# A nanobody against a lipocalin-like domain, swap by swap

The nanobody covers an acidic surface of its target, a lipocalin-like domain-containing protein. Here a loop mixing carboxylates with aromatic rings runs beside several strands and a proline-bearing turn. CDR1 and CDR2 meet the loop, while CDR3 stretches from it across the strands and the turn. All structures and outcomes here come from computation, not from measurement.

Target sequence: MTEPVQFFYIDDLIGVWSSEAFFYDAFEDTQLEFHADGTGCHAYLRPDGQEITLFKWKLMNDRIEFEEYLRVSIEVSEVIGEEIYSADRFENKYSARFFKAKGLDVANEEINVIVFYSPLIEGINSQSFGRISKTLDRSLIDVAMRYEQDM

Starting nanobody: EVQLVESGGGLVQPGRSLTLSCAASGFTVSDYYSGWYRQAPGKQRELVAAISDTRIKYADSVKGRFTISRDNAKNSIYLQMNSLRPEDTALYYCAIWDPRTNRRDWLNQKIYWGQGTQVTVSS

Predicted structure:
Amino acid sequence: MTEPVQFFYIDDLIGVWSSEAFFYDAFEDTQLEFHADGTGCHAYLRPDGQEITLFKWKLMNDRIEFEEYLRVSIEVSEVIGEEIYSADRFENKYSARFFKAKGLDVANEEINVIVFYSPLIEGINSQSFGRISKTLDRSLIDVAMRYEQDM
Amino acid sequence: EVQLVESGGGLVQPGRSLTLSCAASGFTVSDYYSGWYRQAPGKQRELVAAISDTRIKYADSVKGRFTISRDNAKNSIYLQMNSLRPEDTALYYCAIWDPRTNRRDWLNQKIYWGQGTQVTVSS
């Protein structure tokens, strides 16, 4: 049986996406941001730390091409009670195939879902991401850039 | 004043079991998310297991071997560790944090940590 043909548009990706969009209780979360100007980030969020990776992206049919260039890690030290952070510039290019689906959020309302055919981020098993906002206010890109500037 | 006191760590042989306990005072554990973290020397702290009113989550490396539980009457959190391996060697911390904080703002909330209890798995 052949799968229905999907069409893919940049606007299908714009916004904030969460691997835990489907649950009220979350102990960690992986989030994606896709910005209309071709920038974005993925972030691993924990109560005791965050890791934000900045990328450029391009949509190629059912595939997103990524070029990662900055990783900022932020943790709170128990010993000194202060933030400990690092910022590393690097280059990592890859692409990932995905498809569009529908899901339900915590309020049992329909949300858009993107599903990658394999885990997107090394060491993180998440493949399904629900769109939690089309607005990119308080972007984690801005957070990461502020930490890099403070170096 | 909020306090978390871990106990139950020690030196054990591979394949053996330990039970870690975390006694909380100064607040009610059922109002919060609770968890066990571990940190081996030179490594990043990692979440081992977490529990709320509705969910339990384990790190992939401990699924099927470790069990987290809460006793709300004793205001305590437990980690049953079975089939221990040398790679489970670490300082284990009990942690408690606010369930309602926006995930992007988690770093701005206070996490309550215990002092840690050492688990060493060695022949």
């Amino acid at each position: 049986m052949t799968e229905p043909v999907q069409f893919f548009y940049i606007d299908d990706l714009i916004g904030v996406w969460s691997s835990e969009a489907f649950f009220y209780d979350a102990f960690e979360d992986t989030q994606l941001e896709f910005h209309a100007d071709g920038t974005g980030c993925h972030a691993y969020l924990r109560p005791d730390g965050q890791e934000i990776t900045l990328f450029k992206w391009k949509l190629m049919n059912d595939r997103i091409e990524f070029e990662e260039y900055l990783r900022v890690s932020i943790e709170v030290s128990e010993v000194i009670g202060e933030e400990i952070y690092s910022a590393d510039r690097f280059e990592n290019k890859y692409s990932a195939r995905f498809f569009k689906a529908k899901g339900l959020d915590v309020a049992n309302e329909e949300i858009n879902v993107i599903v990658f055919y394999s885990p997107l981020i090394e060491g993180i098993n998440s493949q399904s991401f629900g769109r939690i906002s089309k607005t990119l206010d308080r972007s984690l890109i801005d957070v990461a850039m502020r930490y890099e500037q403070d170096m | 004043e909020v306090q978390l006191v871990e106990s139950g760590g020690g030196l054990v042989q591979p394949g053996r079991s330990l039970t870690l306990s975390c006694a909380a005072s100064g607040f009610t554990v059922s109002d919060y998310y609770s968890g066990w973290y571990r940190q081996a020397p030179g490594k990043q702290r990692e979440l081992v297991a977490a529990i709320s009113d509705t969910r339990i989550k384990y790190a992939d490396s401990v699924k099927g071997r470790f069990t987290i539980s809460r006793d709300n009457a004793k205001n305590s959190i437990y980690l049953q560790m079975n089939s221990l391996r040398p790679e489970d060697t670490a300082l284990y911390y009990c942690a408690i944090w606010d369930p309602r904080t926006n995930r992007r703002d988690w770093l701005n909330q206070k996490i309550y940590w215990g002092q840690g209890t050492q688990v060493t798995v060695s022949s």

Residues are numbered sequentially along each chain, without an antibody numbering scheme. Every swap is in the binder, and each design is built from and compared with the best design so far.

## Trp97 to Tyr and Leu107 to Tyr

With Trp97 to Tyr and Leu107 to Tyr, both in CDR3, predicted binding is far weaker. Trp97 rests against the target's Phe27 and Pro47, and Leu107 against its Gly49, Gln50 and Ile74. The variant cannot be placed reliably, so its contacts are unknown, and neither tyrosine can be blamed alone.

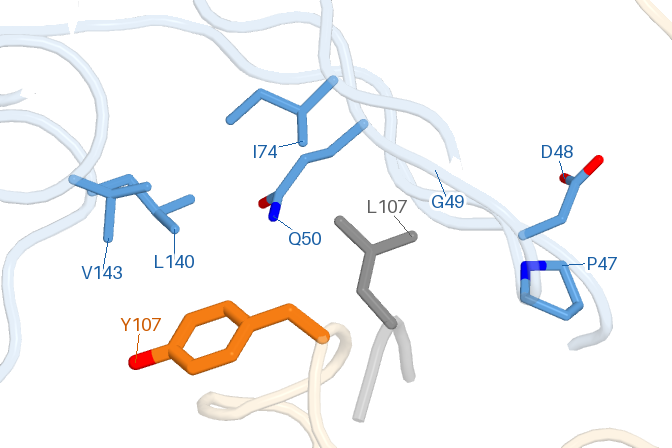
Leu107 to Tyr near target Gly49, Gln50 and Ile74, with the old side chain gray, the new one orange and target residues blue. Throughout, dashed lines are the polar contacts of just the one model drawn; the text goes by what most predictions agree on, which may be fewer bonds.

## Lys57 to Asn

Swapping Lys57 to Asn in CDR2 leaves predicted binding about the same, and the starting design stays. Asparagine keeps the contact with target Phe27 but gives up lysine's salt bridges to target Glu20 and Glu28. Those bridges may be worth little, or new framework contacts may compensate.

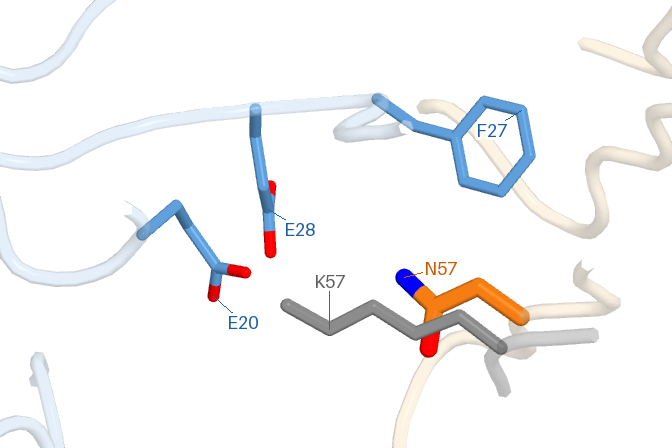
Lys57 to Asn beside target Glu20, Phe27 and Glu28.

## Arg100 to Tyr and Arg104 to Met

Together, Arg100 to Tyr and Arg104 to Met in CDR3 are expected to reduce affinity. Arg100 has no stable partner, whereas Arg104 forms a salt bridge with target Glu33 and hydrogen bonds to target Gln31 and the backbone of Arg138. Methionine cannot replace these side-chain bonds, which makes it the likelier cause, but the swaps are not separated and the variant has no dependable pose.

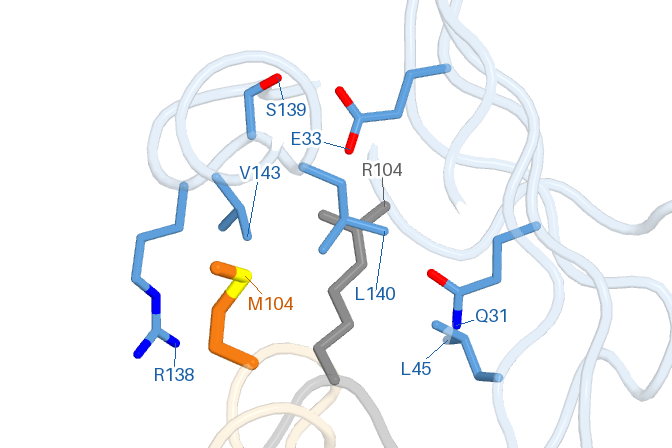
Arg104 to Met among target Gln31, Glu33, Arg138 and Leu140.

## Ile51 to Val

Ile51 to Val in CDR2 makes no appreciable difference to predicted affinity and is not kept. Both side chains only graze target Phe27, so the interface seems to have little use for the extra carbon.

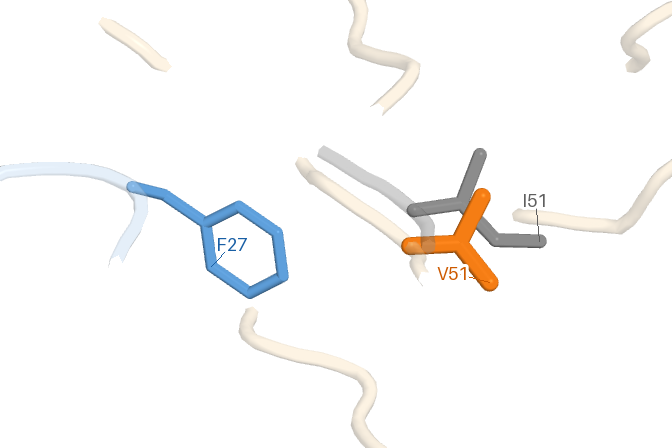
Ile51 to Val near target Phe27.

## Arg100 to Gly

The design with Arg100 to Gly is predicted to bind about as tightly as the start, which remains the best design so far. Neither residue holds a steady contact with the target, suggesting that the arginine side chain is dispensable.

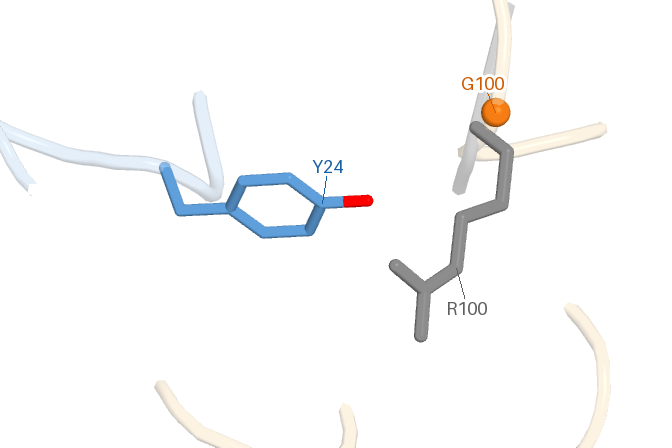
Arg100 to Gly near target Tyr24.

## Ser52 to Glu and Thr54 to Pro

Combining Ser52 to Glu with Thr54 to Pro in CDR2 is expected to reduce affinity sharply. Both original residues hydrogen bond to target Asp25, and Ser52 also touches target Phe27. No trustworthy pose emerges for the variant. Glutamate could repel the aspartate and proline cannot donate a hydrogen bond, so either might be responsible.

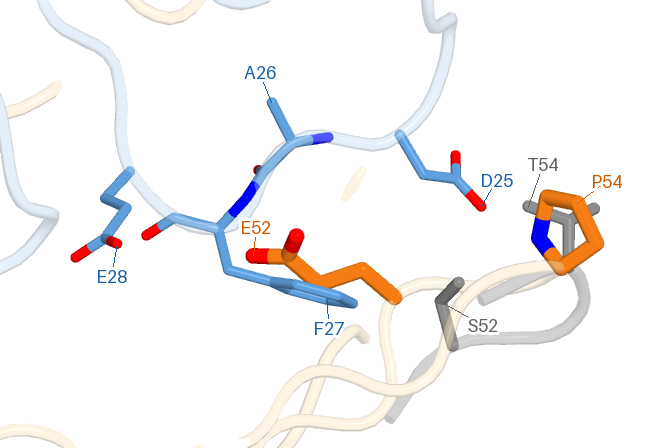
Ser52 to Glu and Thr54 to Pro, laid onto the earlier design's pose beside target Asp25 and Phe27.

## Asn102 to Asp and Leu107 to Gln

With Asn102 to Asp and Leu107 to Gln in CDR3, the nanobody is predicted to bind more tightly, and both swaps are carried forward. Position 102 has no consistent partner in either model. Gln107 gives up leucine's packing and only brushes target Gln50 and Val143. Elsewhere, binder Gln109 settles against target Pro47, while binder Arg103 loses its salt bridge to target Asp29. These contacts do not readily explain the gain, and neither swap can take sole credit.

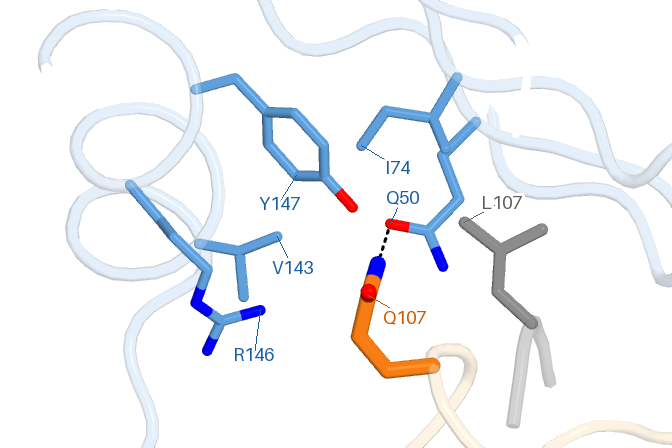
Leu107 to Gln near target Gln50, Ile74 and Val143, with the old binder laid onto the new pose.

## Ile51 to Pro

Ile51 to Pro makes predicted binding much weaker. Isoleucine scarcely reaches target Phe27, and the proline variant has no reliable placement. Since valine is tolerated here, the problem probably lies in the backbone, where proline could distort the start of CDR2.

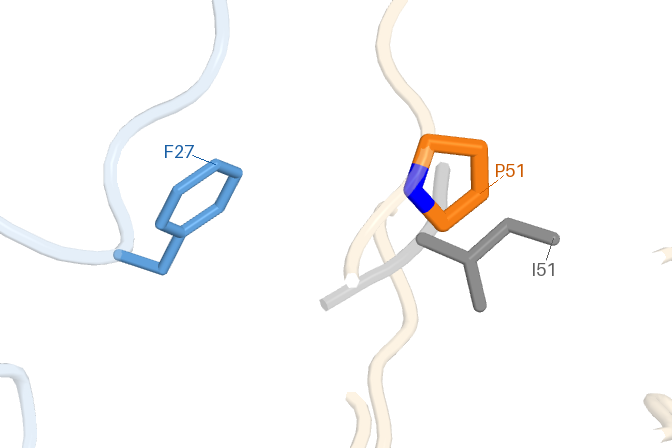
Ile51 to Pro near target Phe27.

## Gln109 to Val

Gln109 to Val in CDR3 is expected to enhance affinity, and it joins the best design so far. Both residues lie against target Pro47. The partner is unchanged, but a compact, nonpolar valine plausibly suits the proline ring better than a flexible, polar glutamine does.

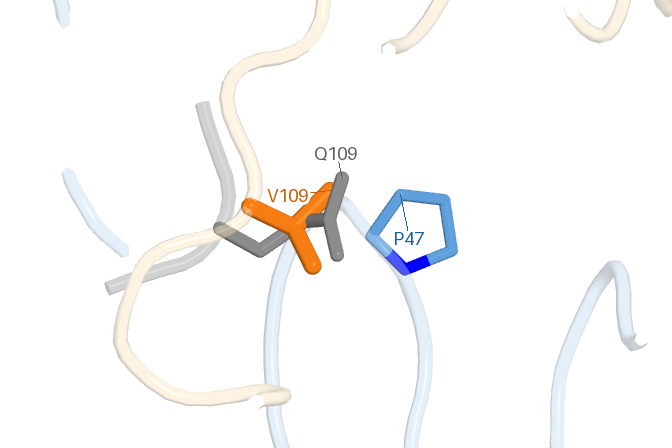
Gln109 to Val beside target Pro47.

## Trp106 to Ser

Changing Trp106 to Ser in CDR3 gives a design predicted to bind far more weakly. The indole spans the target's acidic loop, at Ala26, Glu28 and Asp29, and its stretch from Leu45 to Pro47. With serine the pose shifts, and the residue instead meets target Gln50 and Glu83. Binder Arg103 also loses its hydrogen bonds to the backbone of target Glu20, Phe23 and Tyr24. The large ring appears to hold CDR3 in register.

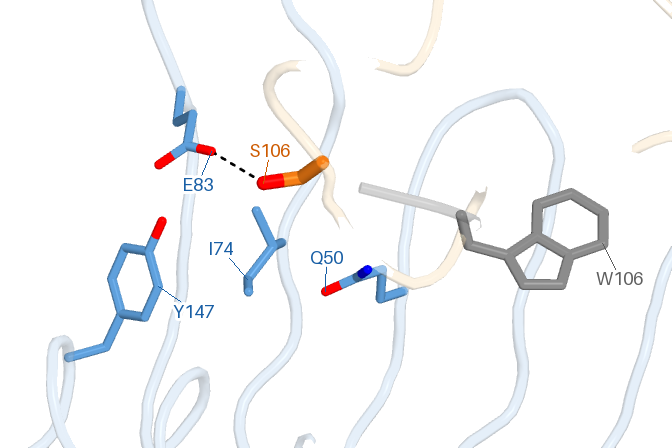
Trp106 to Ser near target Gln50, Ile74 and Glu83, with the old binder laid onto the new pose.

## Ala50 to Asp

Ala50 to Asp in CDR2 is expected to reduce affinity greatly. The alanine methyl sits against target Phe27. The variant's pose is too uncertain to read, but a larger, charged group would probably fit poorly against an aromatic ring in acidic surroundings.

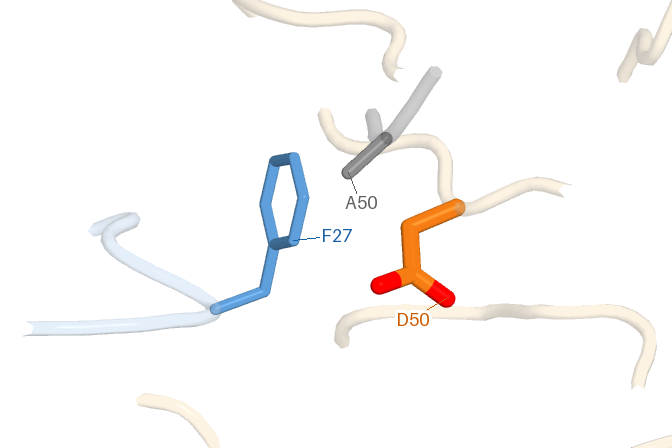
Ala50 to Asp beside target Phe27.

## Arg100 to Pro

With Arg100 to Pro, predicted binding is stronger, and the swap is kept. In this background arginine only skims target Tyr24 and Ala26, and proline just reaches Ala26. Contacts appear elsewhere: binder Tyr33 meets target Ala26, and framework Arg45 and Trp113 bond to target Glu78. Glycine made no difference in the starting background, so proline may help by stiffening CDR3 in a useful shape.

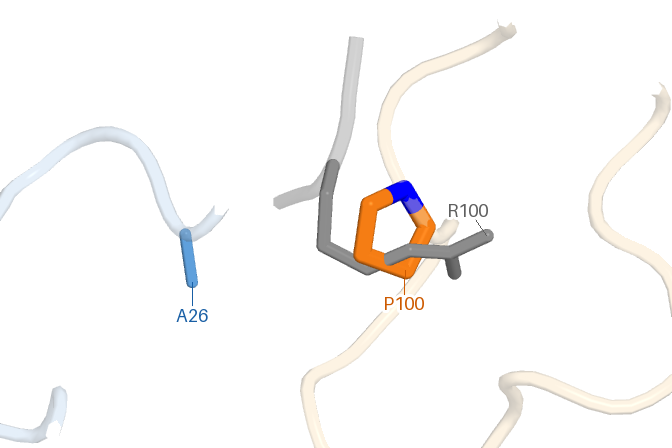
Arg100 to Pro near target Ala26.

## Arg55 to Lys

After Arg55 to Lys in CDR2, the nanobody is predicted to bind much more weakly. Lysine keeps the salt bridge to target Glu20, the bond to the backbone of Asp25 and the contact with Phe27, but no longer lies against target Phe23. Binder Lys57 also loses its bridge to Glu20. Arginine's flat guanidinium may matter beyond its charge, though these modest changes only partly explain so large an effect.

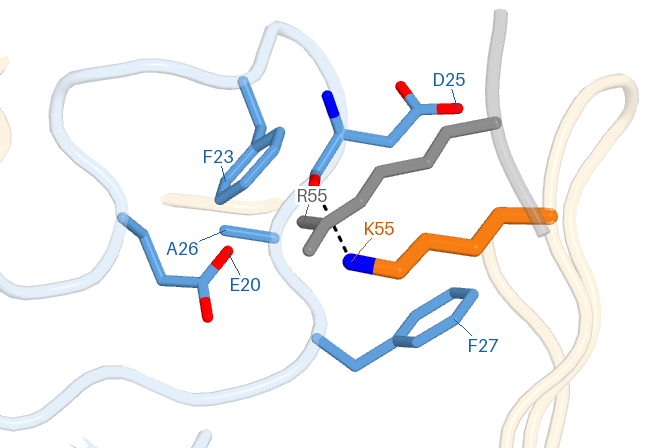
Arg55 to Lys among target Glu20, Phe23, Asp25 and Phe27.

## Arg103 to Phe and Val109 to Phe

Pairing Arg103 to Phe with Val109 to Phe leaves predicted binding far weaker. Arg103 hydrogen bonds to the backbone of target Glu20, Phe23 and Tyr24, and phenylalanine trades those bonds for packing along target Ala26 to Asp29 and Leu45. Phe109 still touches target Pro47. The lost bonds point toward position 103, although this design cannot separate the swaps.

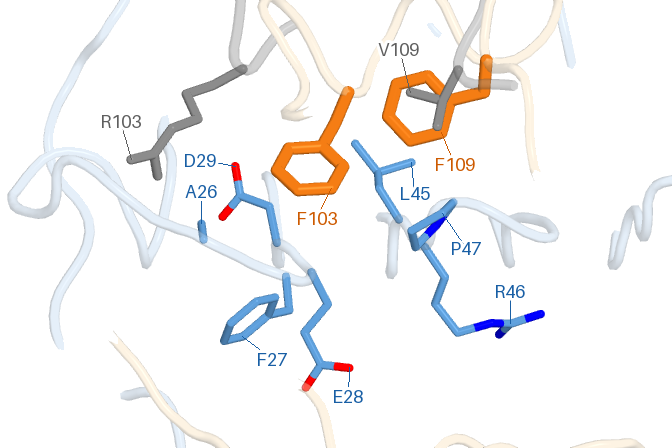
Arg103 to Phe and Val109 to Phe near target Ala26 to Asp29 and Pro47, with the old binder laid onto the new pose.

## Arg103 to Leu

On its own, Arg103 to Leu is expected to reduce affinity steeply. Leucine touches target Glu20 and Ile132 and keeps the main-chain bond to target Gln31, but its side chain cannot bond to the loop's backbone. Nonpolar packing seems a poor substitute for arginine's hydrogen bond donors.

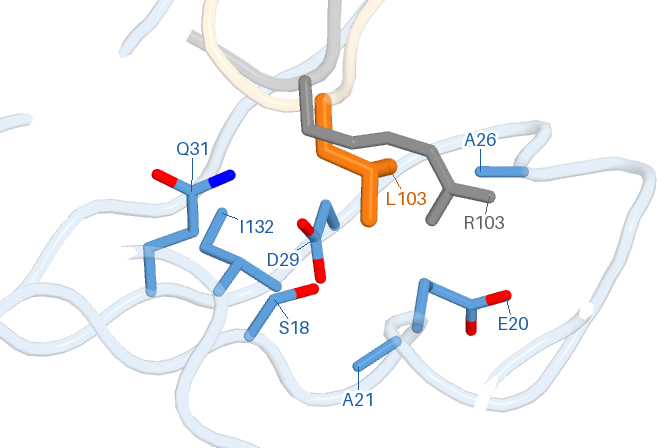
Arg103 to Leu among target Glu20, Gln31 and Ile132.

## The final design and what the target wants

The best design overall carries Arg100 to Pro, Asn102 to Asp, Leu107 to Gln and Gln109 to Val, and is predicted to bind far more tightly than the start. Its interface is modelled with confidence, and in it binder Asp102 and Asp105 both form salt bridges with target Arg138.

Final nanobody: EVQLVESGGGLVQPGRSLTLSCAASGFTVSDYYSGWYRQAPGKQRELVAAISDTRIKYADSVKGRFTISRDNAKNSIYLQMNSLRPEDTALYYCAIWDPPTDRRDWQNVKIYWGQGTQVTVSS

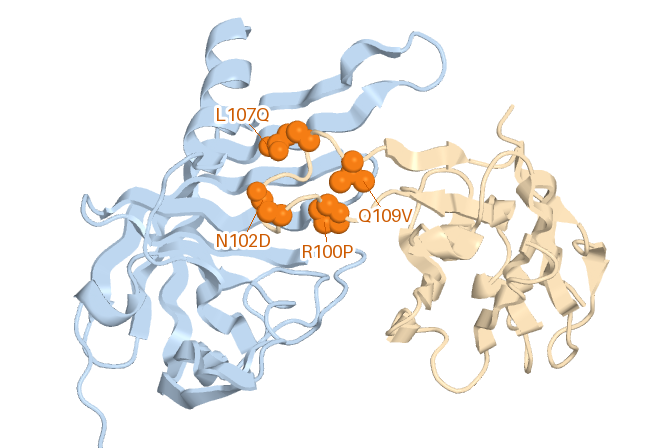
The final complex, with the target pale blue, the binder pale orange and side chains that differ from the start as orange spheres.

The predictions favor a binder that grips the acidic loop with arginines at 55 and 103 and spans the gap to target Pro47 with tryptophan at 106. They favor a small, nonpolar residue at binder position 50 against target Phe27, valine at 109 against target Pro47, and proline at 100. Evidence from paired swaps is less direct, but supports keeping the binder's Ser52 and Thr54 hydroxyls, Trp97 and Arg104, and adopting Asp102 together with Gln107.

There is some freedom at binder positions 51 and 57, which accept valine and asparagine respectively. The predictions argue against proline at 51, acidic side chains facing target Asp25 or Phe27, a small residue at 106, lysine at 55 and nonpolar replacements for the binder's Arg103.